# Redesigning a nanobody against ribosomal protein bS18

The target is small ribosomal subunit protein bS18 from Pseudomonadota: MARDMFKRRRYCRFSAEGIKQVDYKDVDLLKDFINENGKIIPARITGTKAKYQRQLTTAVKRARFLALLPYTDKH

The starting nanobody, numbered sequentially along its chain, is: QVQLVESGGGSAQPGGSLRLSCAVSGSIRKLLSVGWFRQAPGKQRELVARIIKSRDTTNYADSVKGRFTISRDNGWNTVYLQSNSLKPEDSAVYYCNVHSEGRYSYEVDEYWGQGTQVTVSS

Structure prediction before any mutation:
């Protein structure tokens, strides 16, 4: 009988998915890192490594500028 | 409840093969990766093989490249490790490992099986 072995840990999702470079065209992934106020969620909350956080910021700004990622309904 | 159940462990002679299976059941959020780790007595747990779902890519430890093959069924309900050309150094407890999204999509939940023993006689 198998036991449920669960450990929740804050883990850089970009590392977990083997992402080498954050792609501004991956809109669904980018949306996961934007809160309901339209702000990019800080790395201290998400566990994102610093290099990926910088790339994430650039990718989100680019996606919004190119209308690939909607700006929040509230702002 | 998410459950990971390993099977296929046991004894083998050097040069032999074992096929490990991990049945993944329960209410799991978006799957990110599946893999196998192993731990020999007195050593730290090490990655053996991993499949990253979003990129359909695999990673192997250097010590098992060319000998072990990780795979899964179409539904990601079962993960396999075909372990060929076994060596005494491969003796360890093998653990199934799954990463999924947590309550928030930026979180990663980590699940482990209870382990299955692989013993390769010297």
């Amino acid at each position: 009988m198998a036991r449920d072995m669960f450990k929740r840990r804050r883990y850089c999702r970009f590392s977990a998915e083997g992402i080498k470079q954050v792609d501004y065209k991956d809109v669904d992934l980018l949306k996961d890192f934007i809160n309901e106020n339209g702000k990019i969620i800080p790395a201290r909350i998400t566990g994102t490594k610093a290099k990926y956080q910088r790339q994430l910021t650039t990718a989100v700004k680019r996606a919004r500028f190119l209308a690939l990622l909607p700006y929040t309904d509230k702002h | 409840q998410v459950q990971l159940v390993e099977s296929g462990g046991g004894s083998a002679q050097p040069g032999g093969s074992l096929r490990l299976s991990c049945a993944v059941s329960g209410s799991i959020r978006k799957l990110l990766s599946v893999g196998w780790f192993r731990q020999a007595p007195g050593k730290q747990r090490e990655l053996v093989a991993r499949i990253i779902k979003s990129r359909d890519t695999t990673n192997y430890a250097d010590s098992v490249k060319g000998r072990f093959t990780i795979s899964r069924d179409n539904g990601w309900n079962t993960v396999y490790l075909q372990s060929n050309s076994l060596k005494p150094e491969d003796s360890a407890v093998y653990y199934c490992n799954v990463h999924s999204e947590g309550r928030y999509s930026y979180e990663v939940d980590e699940y482990w099986g209870q382990g299955t023993q692989v013993t390769v006689s010297s």

All structures and outcomes here come from computational prediction rather than measurement, and real binding may differ.

## 1. R103Y

R103Y, in CDR3, is predicted to be tolerated, with no clear gain. The arginine only grazes target R8, and the tyrosine finds no lasting partner, so this side chain seems to contribute little. The starting design remains the parent, the best so far and the basis for the next replacement.

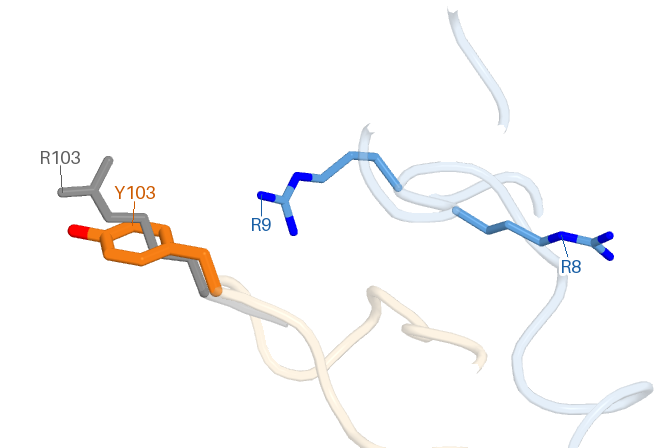
R103Y beside target R8 and R9, with the old side chain gray, the new one orange and target residues blue. Only one of the repeated predictions is pictured each time, with dashes for its possible hydrogen bonds; a bond that most other predictions lack is treated as absent in the text.

## 2. E101W

The CDR3 replacement E101W scores below the parent and is dropped. The glutamate lies against target R13 and forms a salt bridge with it, although it is also near the like-charged target D32. With tryptophan, the nanobody cannot be placed reliably. The large ring may not fit here, but there are no dependable contacts to confirm that.

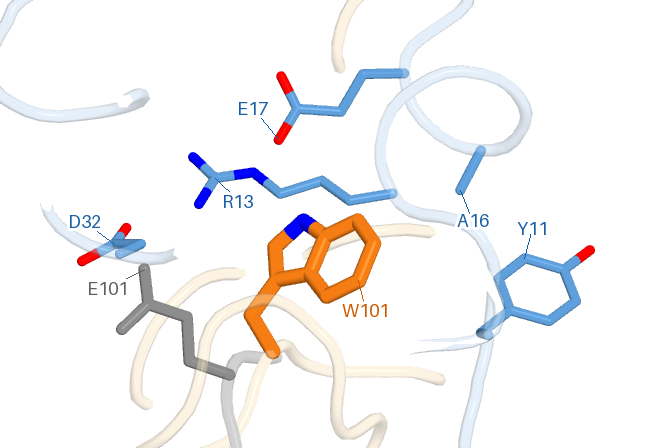
E101W with target Y11, R13, A16, E17 and D32.

## 3. Y106V

Y106V, also in CDR3, is predicted to be damaging. The tyrosine rests on a largely hydrophobic patch formed by target F33, I41, I45 and T46, whereas the valine design has no trustworthy pose. Valine is hydrophobic too, but probably too short to cover the patch. Y106 stays.

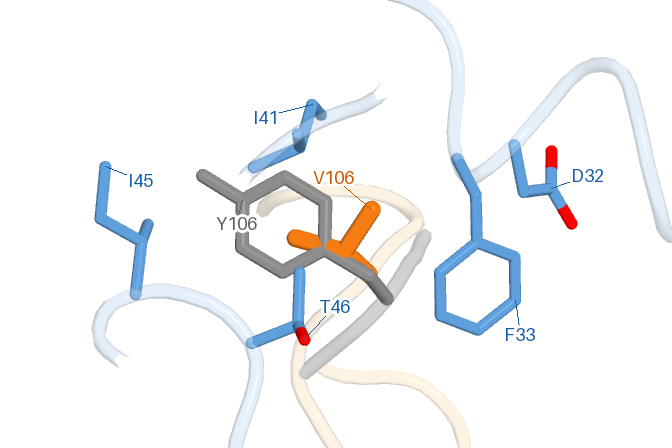
Y106V with target D32, F33, I41, I45 and T46.

## 4. K30E, R103W and Y106L

Together, K30E, R103W and Y106L have a negative predicted effect, and none is kept. Reversing the charge of K30 in CDR1 could relieve repulsion from target R13, but the design also gives up the ring of Y106 and adds bulk at 103. Its pose is uncertain, and the effects cannot be separated.

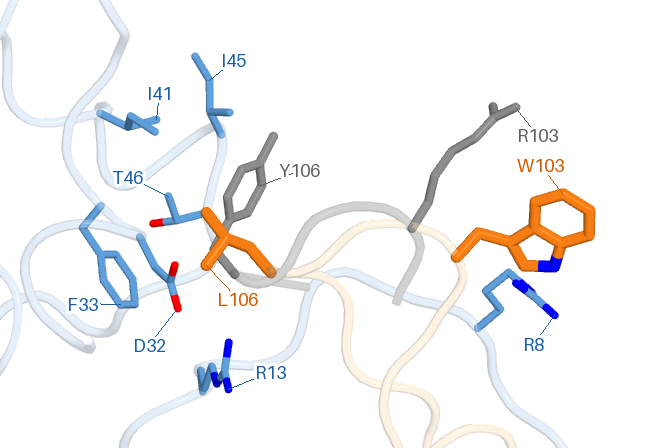
Y106L and R103W with target R8, R13, D32, F33, I41, I45 and T46.

## 5. S105R

S105R, in CDR3, is predicted to stabilize the complex, and this design becomes the parent. The serine hydrogen-bonds to target D32. Arginine lies against the same aspartate and forms a salt bridge, while preserving the backbone hydrogen bond to target R13. The new charge pair plausibly outweighs the salt bridges that binder D109 and E110 lose with target R8 and R9.

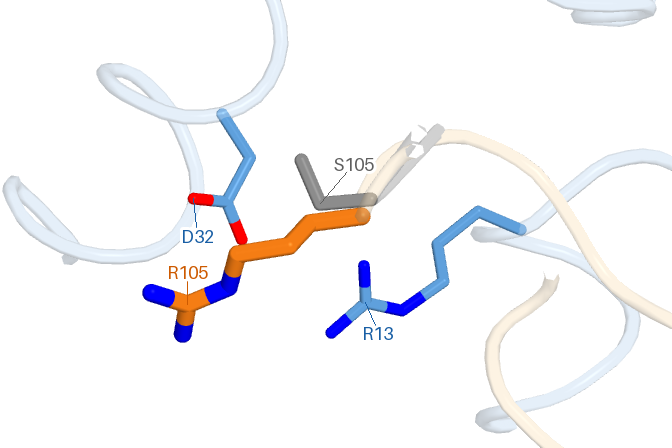
S105R with target R13 and D32.

## 6. R55M

With R55M in CDR2, the nanobody is predicted to bind much more tightly, giving a new parent. The arginine makes salt bridges with target E17 and D26 and touches I19. Methionine instead settles against target K25 and D26, and the pose shifts. Binder S54 moves its hydrogen bond from target E17 to D26, binder S33 takes up E17, and binder K30 pairs with target D32.

A flexible, uncharged side chain can lie along the hydrocarbon part of a lysine without repelling it. The gain may owe as much to the rearranged interface as to methionine itself.

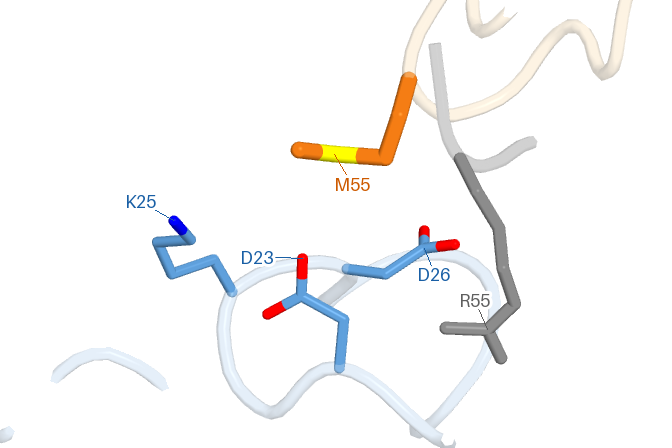
R55M with target D23, K25 and D26, the old binder laid onto the new pose.

## 7. H99L

H99L, in CDR3, scores far below the parent and is set aside. Histidine contacts target A16 and E17 and hydrogen-bonds to the latter. Leucine cannot make that bond and sits against target Y11 and A16 in a shifted pose. The bond from binder S33 to target E17 disappears, as does the salt bridge from binder K30 to target D32. In this parent, histidine apparently helps hold the arrangement around E17.

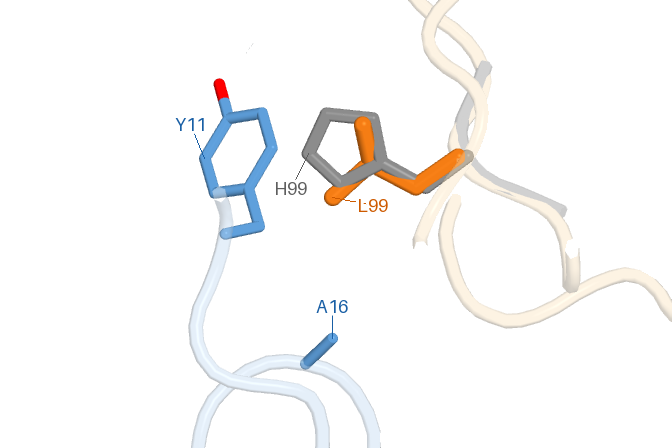
H99L with target Y11 and A16, the old binder laid onto the new pose.

## 8. R103L

The predicted effect of R103L is neutral, so the parent is unchanged. The arginine now just brushes target R9, and leucine makes no persistent contact. A hydrophobic side chain has little to offer without a surface to bury against.

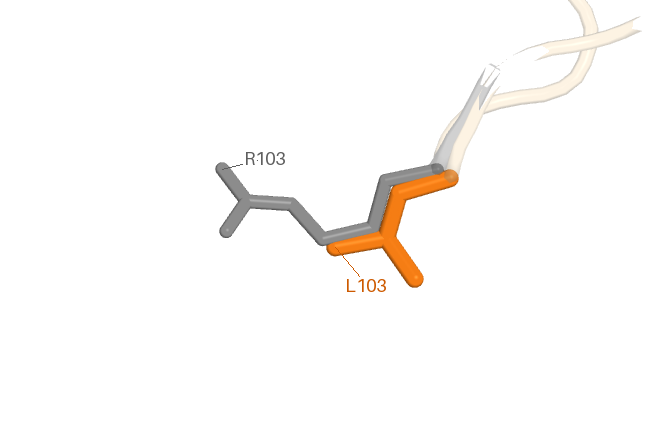
R103L, with no target residue close enough to be drawn.

## 9. H99Y

H99Y is predicted to destabilize the complex strongly and is discarded. Tyrosine still touches target A16 and E17, but it hydrogen-bonds to the backbone of A16 instead of to E17. Binder S33 also loses its bond to E17. The larger ring may disturb the local fit, leaving that carboxylate less well accommodated.

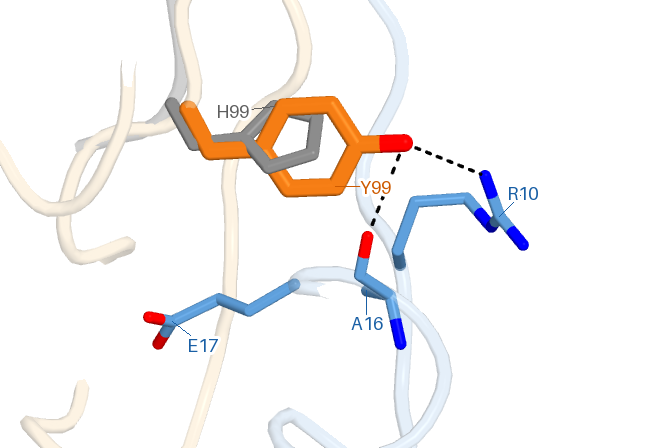
H99Y with target R10, A16 and E17.

## 10. V108Y

V108Y, in CDR3, scores level with the parent and is not adopted. Valine contacts target R10, R13 and A16 and pairs its backbone with that of R10. Tyrosine keeps R13 and A16 but moves the backbone pairing to R9. Binder R50 gains a salt bridge with target E17 while binder E107 loses one with target R9, so gains and losses may cancel.

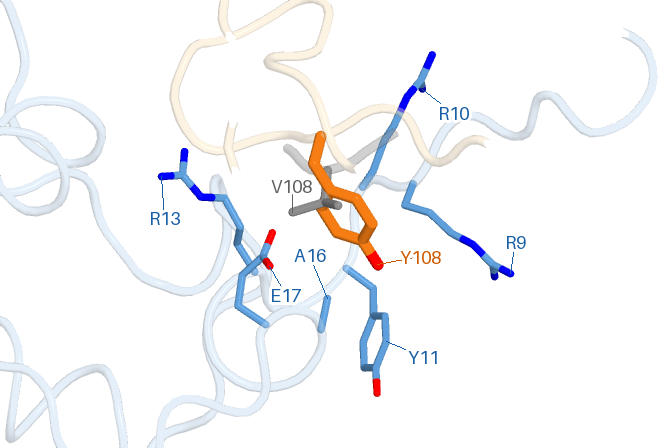
V108Y with target R9, R10, Y11, R13, A16 and E17.

## 11. R103E

R103E is predicted to be tolerated without benefit, and the parent stands. Like the arginine, glutamate makes only glancing contact with target R9. An opposite charge nearby seems to count for little when no steady salt bridge forms.

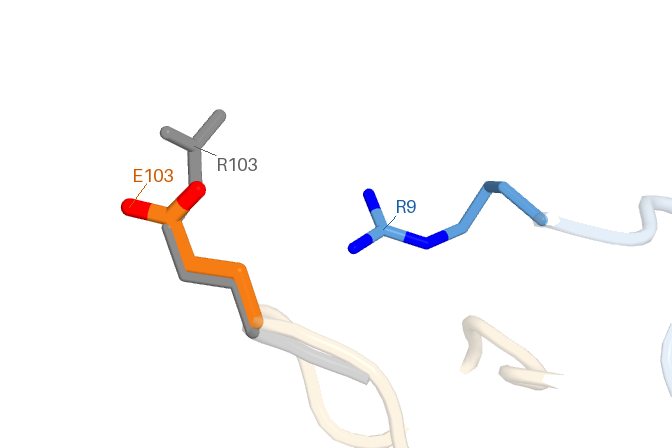
R103E with target R9.

## 12. G102D, E107M and D109L

The CDR3 replacements G102D, E107M and D109L are together predicted to be very damaging and are dropped. In the parent, G102 hardly meets the target, but E107 forms a salt bridge with target R9, and D109 with K7 and R9. The new design has no reliable pose. Removing acids from this basic stretch is a likely cause, though losing glycine's flexibility could also matter.

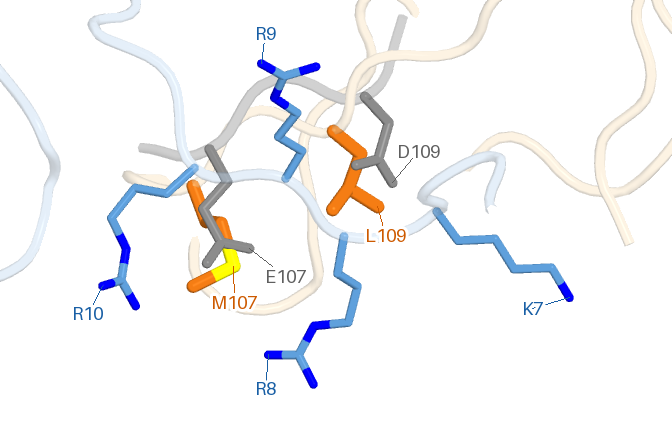
D109L and E107M with target K7, R8, R9 and R10.

## 13. Y106N

With Y106N, binding is predicted to be much weaker, so tyrosine is retained. Asparagine reaches only target T46, leaving F33, I41 and I45 behind. The neighboring binder R105 also loses its hydrogen bonds to target R13 and K31. As with valine, a smaller side chain seems unable to cover the patch, and the tyrosine may also steady the surrounding loop.

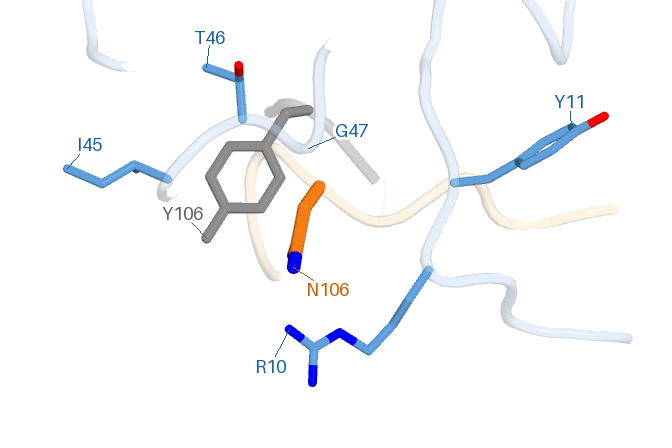
Y106N with target R10, Y11, I45, T46 and G47, the old binder laid onto the new pose.

## 14. S33Q, E107T and D109L

The design combining S33Q, E107T and D109L scores far below the parent and is not carried forward. It alters the CDR1 serine that hydrogen-bonds to target E17 and removes the acids facing target K7 and R9. No convincing pose emerges. Lost charge pairing is again plausible, but the share of each replacement is unknown.

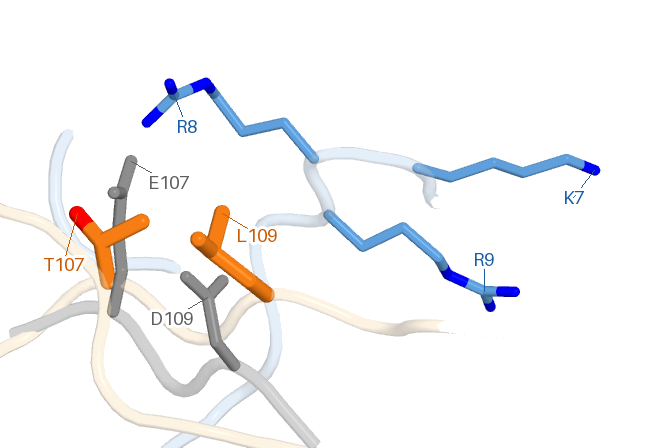
D109L and E107T with target K7, R8 and R9.

## 15. E107L

E107L alone has a strongly negative predicted effect and is discarded. The glutamate's salt bridge with target R9 gives way to simple contact between leucine and target R10. The pose shifts, and binder K30, S33 and S54 lose their polar links to target D32, E17 and D26, respectively. This suggests that the acid at 107 helps position the whole nanobody.

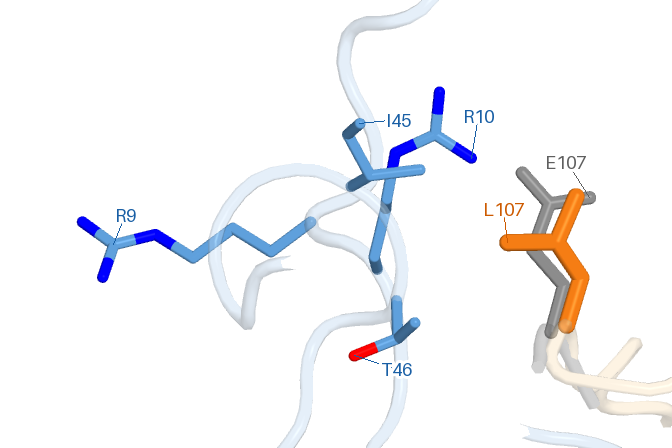
E107L with target R9, R10, I45 and T46.

## 16. L32V, S54N and R103G

L32V, S54N and R103G together are predicted to destabilize the complex greatly, leaving the parent in place. Binder L32, in CDR1, rests against target R13, and S54, in CDR2, hydrogen-bonds to target D26. The new design cannot be positioned with confidence. Either contact might be disrupted, or glycine might loosen CDR3, but this design cannot tell us which.

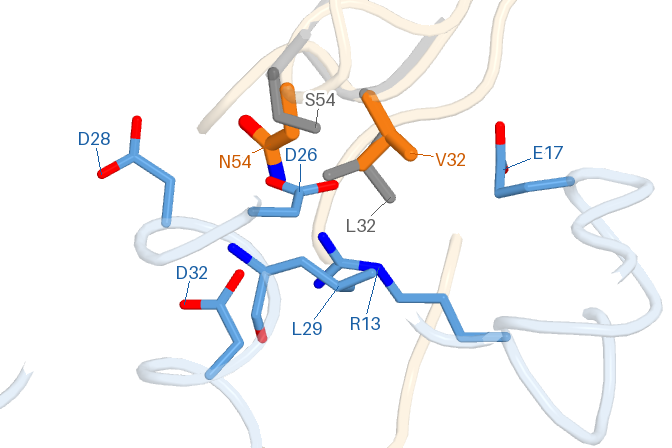
L32V and S54N with target R13, E17, D26, D28, L29 and D32, the variant laid onto the earlier design's pose.

## 17. I52L, H99L and E101S

The combination of I52L, H99L and E101S is predicted to be advantageous and becomes the parent. In CDR2, L52 lies against target E17, which the isoleucine scarcely reaches. L99 contacts target A16 and E17 without histidine's hydrogen bond. S101 gives up the salt bridge with target R13 but also removes a negative charge near target D32. Binder K30 gains a salt bridge with target D28, though it now sits near the like-charged R13.

H99L is very damaging alone in design 7, so its effect depends on the accompanying replacements. Binder S33 loses its bond to target E17 here too, showing that this bond is dispensable in some settings. No single replacement can be credited with the gain.

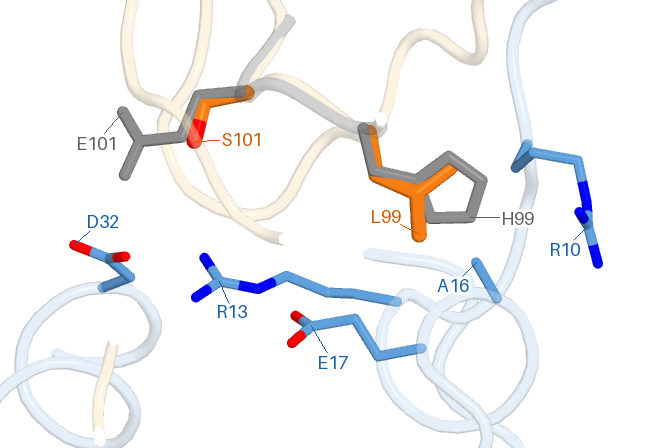
H99L and E101S with target R10, R13, A16, E17 and D32.

## 18. L99I

L99I is predicted to make the nanobody bind more weakly, and leucine stays. Isoleucine keeps contact with target A16 but not E17. Backbone hydrogen bonds of target A16 and R10, with binder R50 and V108 respectively, are also lost. The two side chains are isomers, so branching closer to the backbone probably spoils the fit.

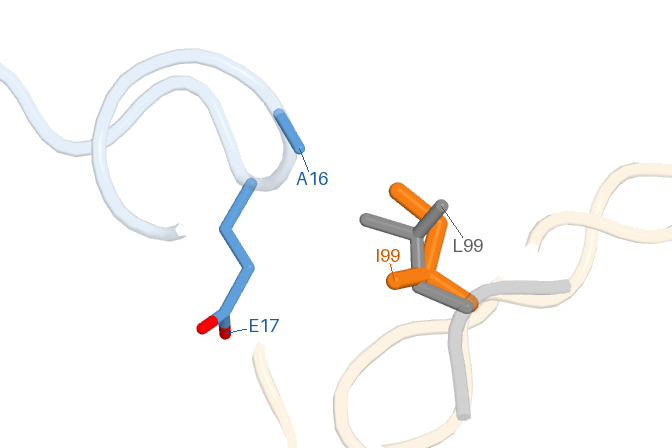
L99I with target A16 and E17.

## 19. D109E

D109E scores about the same as the parent and is not adopted. Aspartate forms salt bridges with target K7 and R9, while the longer glutamate keeps only the pairing with K7. Retaining an acid beside that lysine appears to be sufficient.

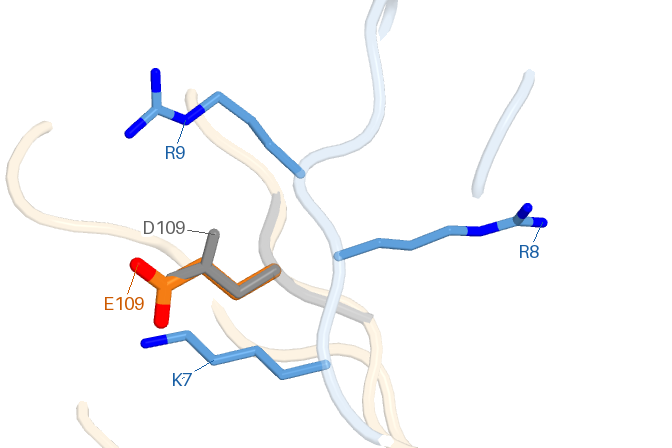
D109E with target K7, R8 and R9.

## What the predictions favor against bS18

The best design is number 17, which carries I52L, R55M, H99L, E101S and S105R. It scores far above the starting nanobody and has a confidently predicted interface.

Its sequence is: QVQLVESGGGSAQPGGSLRLSCAVSGSIRKLLSVGWFRQAPGKQRELVARILKSMDTTNYADSVKGRFTISRDNGWNTVYLQSNSLKPEDSAVYYCNVLSSGRYRYEVDEYWGQGTQVTVSS

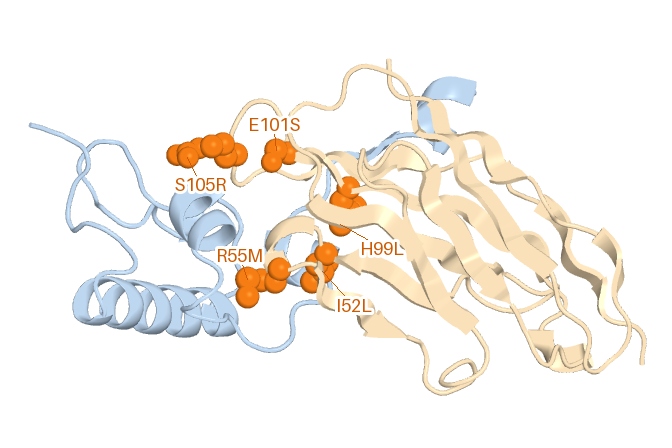
The whole final complex, with the target pale blue, the binder pale orange and side chains that differ from the start as orange spheres.

The predictions favor a large aromatic side chain at binder position 106, covering target F33, I41, I45 and T46. Beside it, arginine at 105 suits target D32, which binder K30 also engages along with D28.

The target's basic stretch from K7 to R10 is met by binder acids at 107, 109 and 110, with backbone pairing from V108, E110 and W112 extending to target F6. Glutamate at 107 appears especially important, while either acid serves at 109.

Near target K25 and D26, the model prefers methionine to arginine at binder position 55, with S54 supplying a hydrogen bond. Around target A16 and E17, it favors leucines at 52 and 99 together with serine at 101, a set supported only as a combination. Position 103 accepts varied side chains and offers no predicted gain.

The changes to avoid, according to these predictions, are shrinking Y106, removing the acid at 107, putting tryptophan at 101, and replacing residue 99 on its own.